The target was a BFN domain-containing protein from Euryarchaeota, and the sequence used may cover only one domain of it. The binder was a 67-residue minibinder.

Target sequence: MTAQSCRVQGVFMSVSEMGAAPTVVLDAGSDSTIPIYVGLWEAISISNALNSEMLPRPITHDLIVEVFRNFDIALDALHIDSLEEGVFYAKLLLRQGSRTEIMDCRPSDGIAIALRYRAPIMIEDAVVETAAVKKDDLPRMVDLKEYL

Starting binder sequence: QTFEEKFEALLEDEEAREIVEELREALKNGDNERADEKLDEFIEYLLSNGFSKVEVLLVLELVFKFQ

Modelled complex:
Amino acid sequence: MTAQSCRVQGVFMSVSEMGAAPTVVLDAGSDSTIPIYVGLWEAISISNALNSEMLPRPITHDLIVEVFRNFDIALDALHIDSLEEGVFYAKLLLRQGSRTEIMDCRPSDGIAIALRYRAPIMIEDAVVETAAVKKDDLPRMVDLKEYL
Amino acid sequence: QTFEEKFEALLEDEEAREIVEELREALKNGDNERADEKLDEFIEYLLSNGFSKVEVLLVLELVFKFQ
């Protein structure tokens, strides 16, 4: 099993015949595009981190990162490691000195934290193979940054 | 006026309903240009009726529940 690095292309409200849902779009190697549906508030948090936008007060992900940093916890990577029955699973690879820990998280929370750390986002090749779509197959998208 | 009060009023708003129905039809027919026009029209309608930018996103999610 191998993983590859990916990046957050953007955060959107997807609008289609099927409905509207907040969506994080990842770009991986070989021009692979992976849409991940997330909650609205997590999408706002990710958009904020991606676009370096300052809010009047810290949000939950800012507090989490502040706590980690105050205890000298580094984030080595976020690893989106499985997709089962339409649900993506992820792990934060944390380090405190020589101690390492692997913490389960939702991809939405992991992405929000990884962007604030500027840490690598890794995705398992098998997940890319299952989840990638062609860009032409993506639904109509409204970029959340235009609304934040 | 709370979001809930504004949203309840929106559900009874005939003009809002017409925009949403035209957007749904454009999406069903694959008429991308008209879908863009109607989505923009709906968003502008919401802003002009006192919904904040974040509230617009919430309305889109609620009105167009993912199926």

The calls on binding below rest on how well modelled interfaces scored, so structures and outcomes alike were computed and nothing was measured.

The site on the target combined helical residues (Leu40, Trp41, Ile44, Leu144, Lys145), strand residues (Val11, Phe12, Met13, Val15, Ala20, Ala21, Pro22, Tyr37, Arg140, Val142) and loop residues (Ser16 to Gly19, Met54 to Pro56, Tyr147, Leu148). It was largely hydrophobic, with Arg140 as a positive charge to one side. The starting binder met it mainly with its third and fourth helices and its C-terminal tail. Its Asp36 formed a salt bridge with the target's Arg140, and its Phe64 and Gln67 paired backbone to backbone with the target's Ala20 and Met18. Each variant was compared with the working design, meaning the best design up to that point.

## Variant 1: L57Y

Leu57, on the binder's fourth helix, touched the target's Met13, Leu144 and Tyr147. The swap put a tyrosine there. The predicted call was better, and L57Y was carried forward. In the model, Tyr57 kept Met13 and Leu144, gave up Tyr147, and added the target's Leu40, Ile44 and Met54. Elsewhere, the binder's Asp40 gained a hydrogen bond to the target's Tyr147, and its Ile43 reached Val142 and Leu144. The likely reason is size: the larger aromatic side chain covered more of a hydrophobic surface.

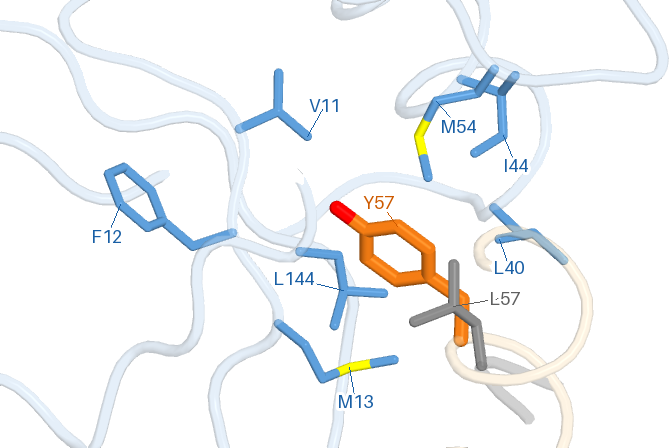
L57Y beside the target's Met13, Leu40, Ile44, Met54 and Leu144, with the old side chain in gray, the new one in orange and target residues in blue. Here and below, any dashes link polar atoms that lie close in one sampled model; the text counts only contacts that most of the models share.

## Variant 2: E61M

Glu61, one helical turn beyond Tyr57, only grazed the target's Met13, Ala20, Pro22 and Leu40. The swap replaced its charged side chain with methionine. Adding E61M to the binder was predicted to make binding tighter, and it joined the working design. Met61 settled firmly against Met13, Pro22 and Leu40. At the other edge, the binder's Asn32 lost a hydrogen bond to the target's Arg140, and Asp36 lost some packing there. An uncharged, flexible side chain probably suited these hydrophobic neighbors better than a carboxylate did.

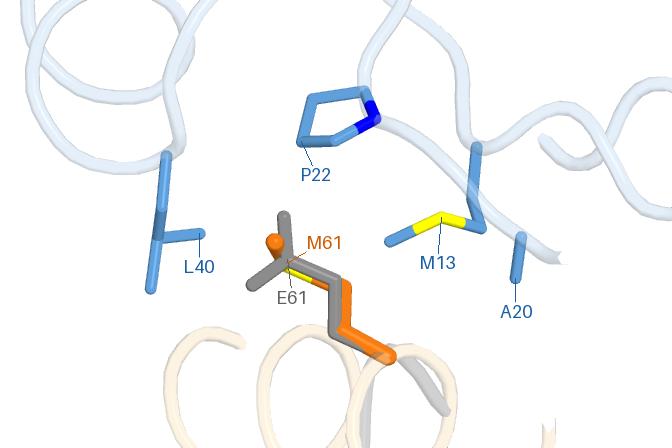
E61M beside the target's Met13, Ala20, Pro22 and Leu40.

## Variant 3: V54I

Val54, near the start of the fourth helix, touched the target's Trp41, Ile44, Met54, Leu55 and Pro56. The swap to isoleucine added a single carbon. Relative to the working design, V54I was predicted to make the interaction neither stronger nor weaker, so valine stayed. Ile54 kept every contact except Trp41, and the binder's Lys53 lost its packing on the target's Tyr147. The two side chains are close in size and equally hydrophobic, which fits the small effect.

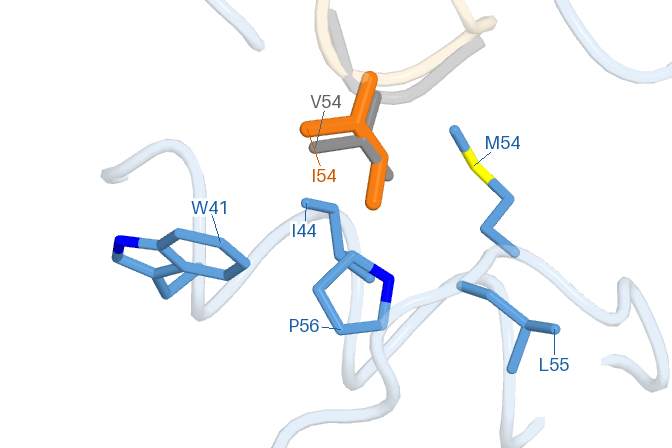
V54I beside the target's Trp41, Ile44, Met54, Leu55 and Pro56.

## Variant 4: I43E/L58K

Ile43, on the binder's third helix, sat against the target's Val142, Leu144 and Tyr147, while Leu58 on the fourth helix only brushed Leu40. This double swap made both positions charged, one negative and one positive. For binding to the target, I43E/L58K was predicted to be severely harmful, and it was dropped. The model could not place this variant with confidence, so there are no new contacts to compare. Putting charge among hydrophobic residues probably carried a cost, but the two swaps were not separated.

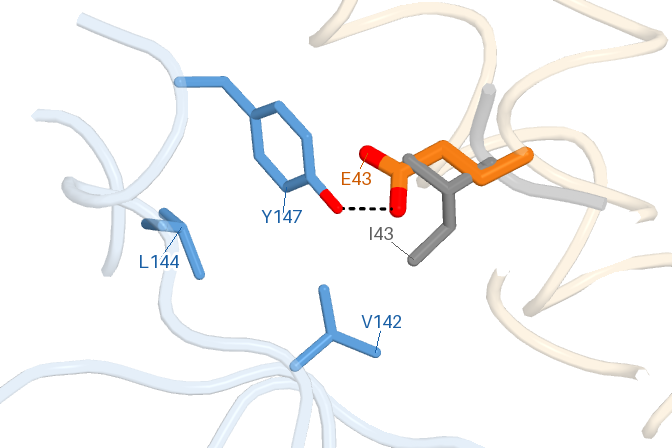
I43E, from the I43E/L58K variant, beside the target's Val142, Leu144 and Tyr147.

## Variant 5: F66I

Phe66, in the binder's C-terminal tail, touched the target's Met18, Gly19 and Ala21. The swap exchanged its aromatic ring for a smaller, branched aliphatic chain. F66I, compared with the working design, was predicted to preserve affinity for the target, and phenylalanine was retained. Ile66 kept only the contact with Met18. The contacts do not explain why losing the other two cost so little.

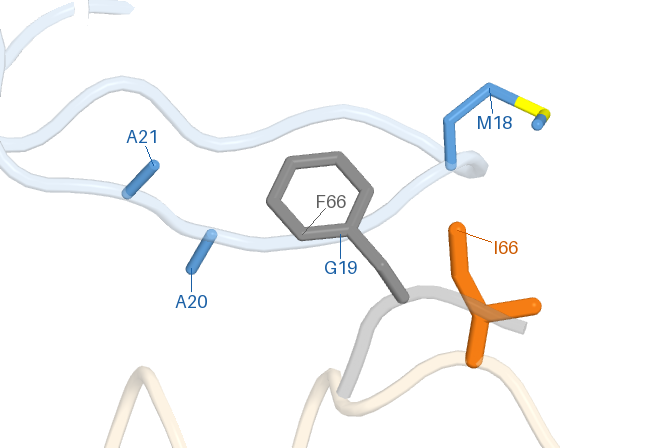
F66I beside the target's Met18, Gly19, Ala20 and Ala21.

## Variant 6: I43L

Ile43 was still packed against the target's Val142, Leu144 and Tyr147. The swap to leucine kept the size and hydrophobicity and changed only where the side chain branches. The predicted call was far worse, and the working design kept isoleucine. Leu43 still touched Val142 and Tyr147 but lost Leu144. The neighboring Lys53 of the binder also lost its side-chain hydrogen bonds to the backbone of the target's Leu144 and Tyr147. The altered branching may have disturbed a close fit on which Lys53 also depended.

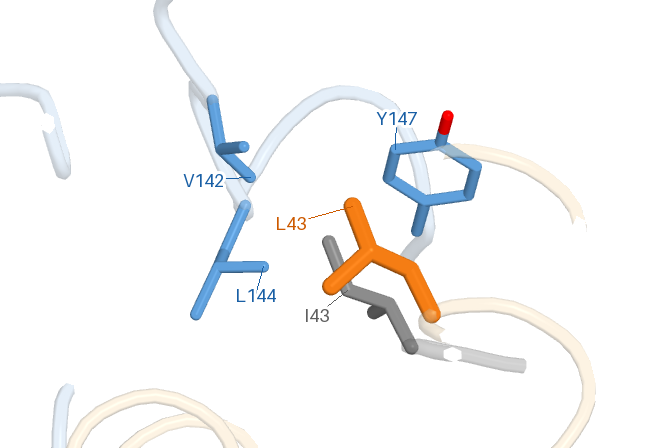
I43L beside the target's Val142, Leu144 and Tyr147.

## Variant 7: Y57V/L60Y

Tyr57 touched the target's Met13, Leu40, Ile44, Met54 and Leu144, and Leu60, on the same helix, touched Met13. This variant put a small valine at 57 and a tyrosine at 60. Adding Y57V/L60Y was predicted to make binding weaker, and neither swap was kept. Val57 lost Ile44 and Met54, while Tyr60 held Met13 and added Val15. The binder's Lys53, Val54 and Val56 also lost packing on the target's Tyr147, Trp41 and Leu144 respectively. The smaller side chain at 57 may have left part of the surface uncovered, though the pair cannot be divided.

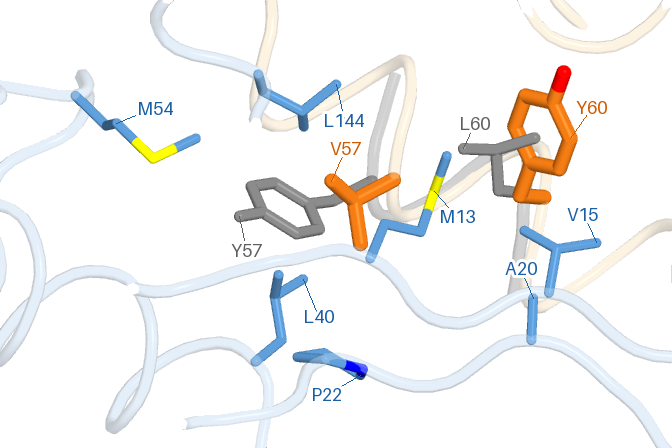
Y57V/L60Y beside the target's Met13, Val15, Leu40, Met54 and Leu144.

## Variant 8: I43M/F66A

Here Ile43, against the target's Val142, Leu144 and Tyr147, became methionine, and Phe66, against Met18, Gly19 and Ala21, became alanine. Relative to the working design, I43M/F66A was predicted to make the interaction with the target much weaker, and it was set aside. No reliable placement emerged, so the new contacts are unknown. Alanine is too small to replace much of a phenylalanine's contact, but the share owed to each swap remains open.

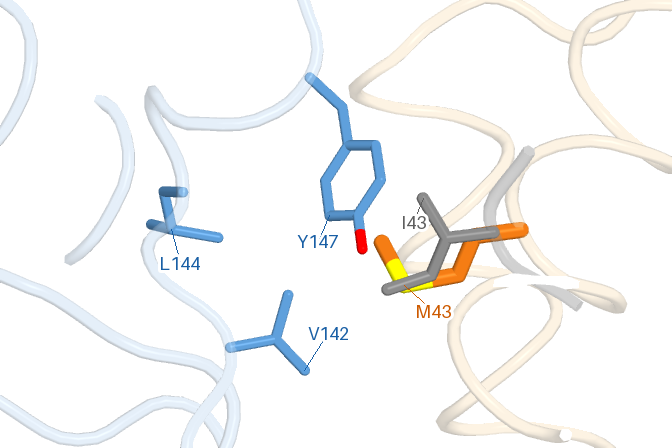
I43M, from the I43M/F66A variant, beside the target's Val142, Leu144 and Tyr147.

## Variant 9: L39P/Y57F

Leu39, on the third helix, packed against the target's Val15 and Val142, and Tyr57 held its five contacts on the other helix. This variant introduced a proline at 39 and removed only the hydroxyl group at 57. For binding to the target, L39P/Y57F was predicted to be strongly harmful, and the working design stood. The binder could not be positioned with confidence. Proline commonly disrupts helices, so L39P is a plausible culprit, but Y57F was never tried alone.

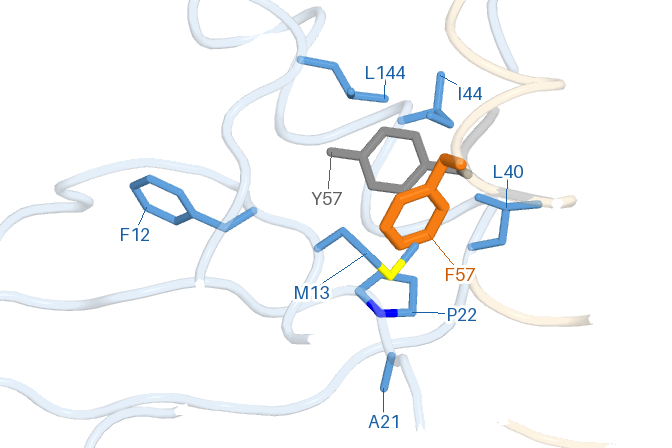
Y57F, from the L39P/Y57F variant, laid onto the earlier design's pose beside the target's Met13, Leu40, Ile44 and Leu144.

## Variant 10: S52R/Y57D

Ser52, in the loop before the fourth helix, barely met the target's Leu55, while Tyr57 lay across Met13, Leu40, Ile44, Met54 and Leu144. The swaps brought in a positive charge at 52 and a negative one at 57. S52R/Y57D, compared with the working design, was predicted to reduce affinity for the target sharply, and it was rejected. Again the model gave no dependable pose. A small charged side chain at 57 would be poorly matched to those hydrophobic neighbors, although S52R may have contributed.

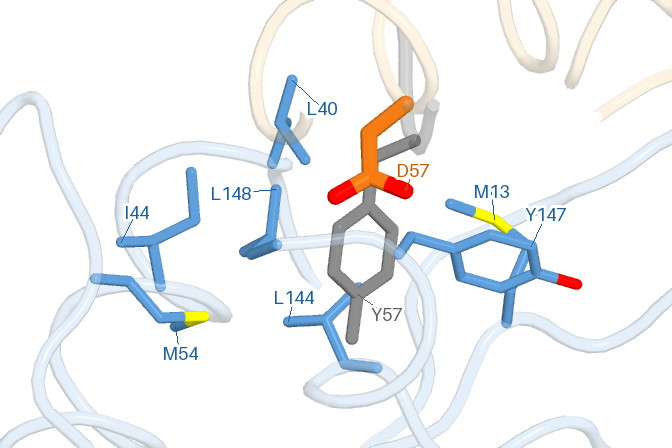
Y57D, from the S52R/Y57D variant, beside the target's Met13, Leu40, Ile44, Met54 and Leu144.

## Variant 11: L58I/K65P

Leu58 only skimmed the target's Leu40, and Lys65, in the tail, only skimmed Met18 and Gly19. The swaps placed isoleucine at 58 and proline at 65. The predicted call was better, and both swaps entered the working design. Ile58 now packed firmly on Leu40, while Pro65 made the same faint contacts as the lysine. Nearby, the binder's Tyr57 gained the target's Pro22, Phe66 gained Tyr37, and Gln67 regained its backbone pairing with Met18. Firmer hydrophobic contact at 58 may have helped, but the gain belongs to the pair.

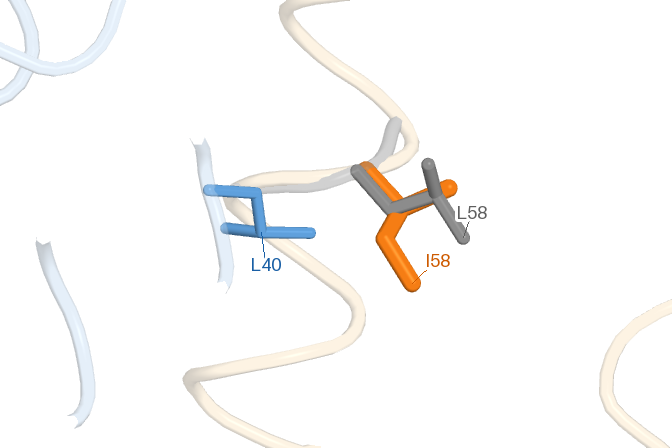
L58I, from the L58I/K65P variant, beside the target's Leu40.

## Variant 12: V54F

Val54 now touched the target's Trp41, Ile44, Met54 and Pro56. The swap installed a much larger aromatic side chain. Adding V54F was predicted to make binding weaker, and valine remained. Phe54 gained Leu40 and Leu55 but lost Met54. The binder's Lys53 lost both hydrogen bonds to the target's backbone at Leu144 and Tyr147, and Tyr57 lost Pro22. The added bulk probably displaced neighbors that had been well placed.

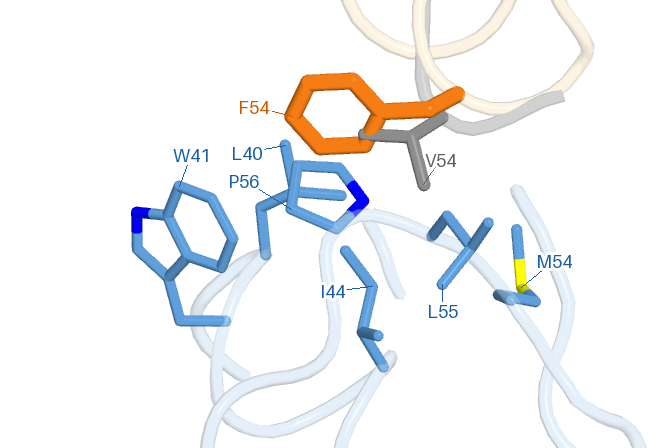
V54F beside the target's Leu40, Trp41, Ile44, Met54, Leu55 and Pro56.

## Variant 13: A35Y/L60A

Ala35, on the third helix, lay against the target's Arg140, and Leu60 against Met13. This variant enlarged the first side chain to tyrosine and cut the second back to alanine. Relative to the working design, A35Y/L60A was predicted to make the interaction much weaker, and it went no further. The pose was too uncertain to read contacts from. Crowding at 35 and lost hydrophobic cover at 60 are both possible causes, and the result does not distinguish them.

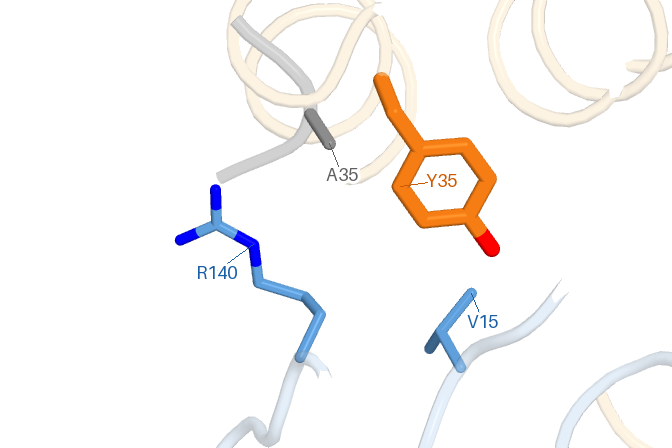
A35Y, from the A35Y/L60A variant, beside the target's Val15 and Arg140.

## Variant 14: S48D

Ser48, near the end of the third helix, had no steady contact with the target. The swap gave it a negative charge. For binding to the target, S48D was predicted to be inconsequential, and serine was kept. Asp48 made no steady contact either, which fits a position outside the interface.

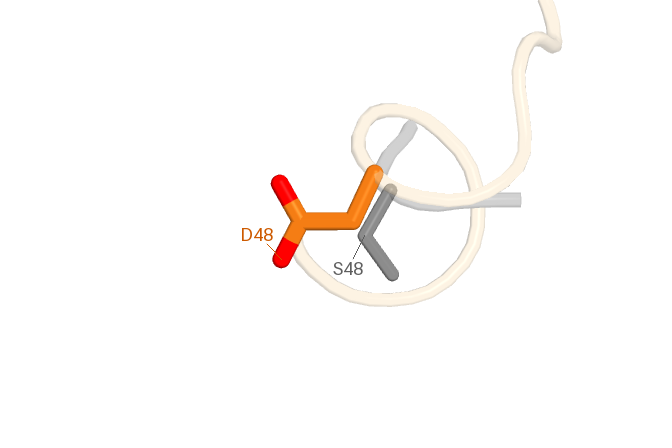
S48D on the binder, with no target residue close enough to be drawn.

## Variant 15: L27A/F64D

Leu27, on the second helix, packed against the target's Val15 and Ser16. Phe64, in the tail, covered Gly19 and Ala20 and paired with Ala20 through its backbone. The swaps left a small alanine at 27 and a charged aspartate at 64. L27A/F64D, compared with the working design, was predicted to reduce affinity for the target greatly, and it was discarded. Ala27 lost steady contact, and Asp64 only grazed Ser16, Gly19 and Ala20, without the backbone pairing. Asp36 and Leu39 of the binder gained packing on Arg140, evidently without compensating. Lost hydrophobic cover is the likely reason, with the two shares unresolved.

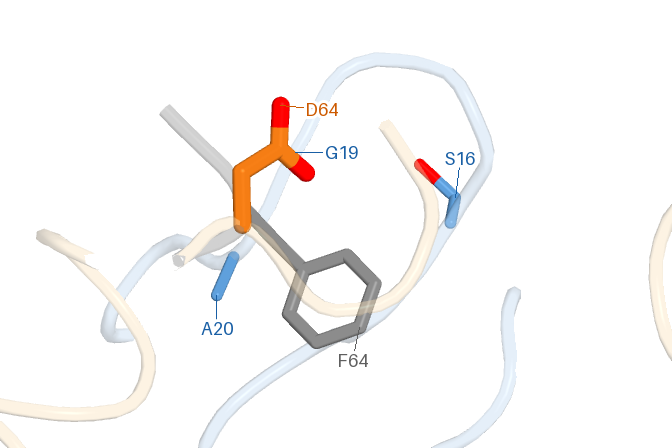
F64D, from the L27A/F64D variant, beside the target's Ser16, Gly19 and Ala20.

## Variant 16: D40L/F66M

Asp40, on the third helix, hydrogen-bonded to the target's Tyr147, and Phe66 touched Met18, Gly19, Ala21 and Tyr37. The swaps made 40 hydrophobic and replaced the ring at 66 with a flexible chain. The predicted call was worse, and the working design was unchanged. Leu40 still packed on Tyr147 but could not hydrogen-bond through its side chain. Met66 gained Ala20 while losing Met18 and Tyr37, and the binder's Lys53 lost its bond to the backbone of Tyr147. The missing polar contacts may explain the drop, though either swap could be responsible.

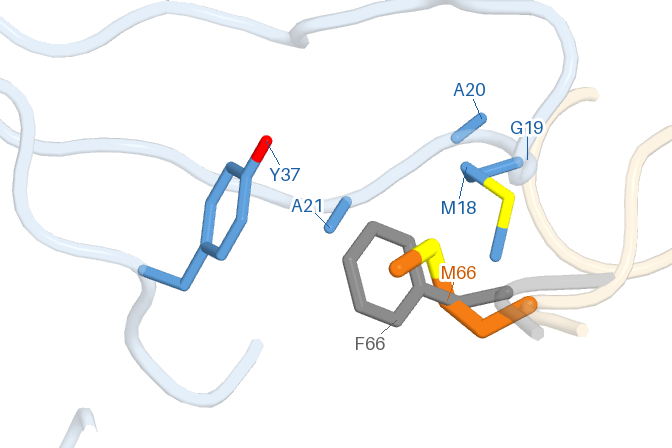
F66M, from the D40L/F66M variant, beside the target's Met18, Gly19, Ala20, Ala21 and Tyr37.

## Final design

The overall best was the working design as it stood after L58I/K65P, carrying L57Y, E61M, L58I and K65P. It was predicted to bind far better than the starting binder, with a confidently modelled interface.

Final binder sequence: QTFEEKFEALLEDEEAREIVEELREALKNGDNERADEKLDEFIEYLLSNGFSKVEVYIVLMLVFPFQ

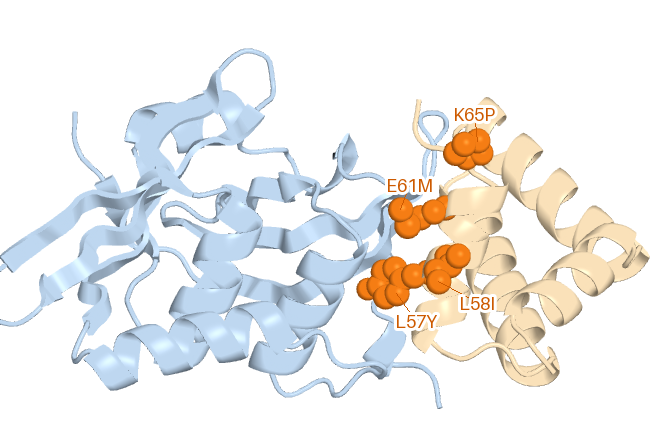
The whole final complex, with the target in pale blue, the binder in pale orange and the side chains changed from the start (L57Y, L58I, E61M and K65P) as orange spheres.

## What this target wants from a binder

The predictions favor a hydrophobic face on the binder's fourth helix. Position 57 did best with a large aromatic side chain, tyrosine, over the target's Met13, Leu40, Ile44, Met54 and Leu144. Valine, phenylalanine and aspartate there all accompanied losses, each alongside another swap. Position 61 favored methionine over glutamate against Met13, Pro22 and Leu40. Position 54 accepted valine or isoleucine, but not the bulk of phenylalanine. Isoleucine at 58 looked favorable, though it was tested only with K65P.

On the third helix, position 43 favored isoleucine against Val142, Leu144 and Tyr147. Leucine alone was costly, and methionine and glutamate failed in combinations. Asp36, which makes a salt bridge with Arg140, and Lys53, which bonds to the backbone of Leu144 and Tyr147, are polar contacts worth keeping, although neither was itself varied. Asp40, bonded to Tyr147, probably belongs with them.

In the tail, phenylalanine at 64 seems worth retaining over Gly19 and Ala20. Position 66 tolerated isoleucine, while its methionine and alanine results were clouded by partner swaps. The predictions advise against charge in the hydrophobic center, proline within the third helix and added bulk where the fit is already close. Position 48, away from the target, offered little to gain or lose with the one swap tried.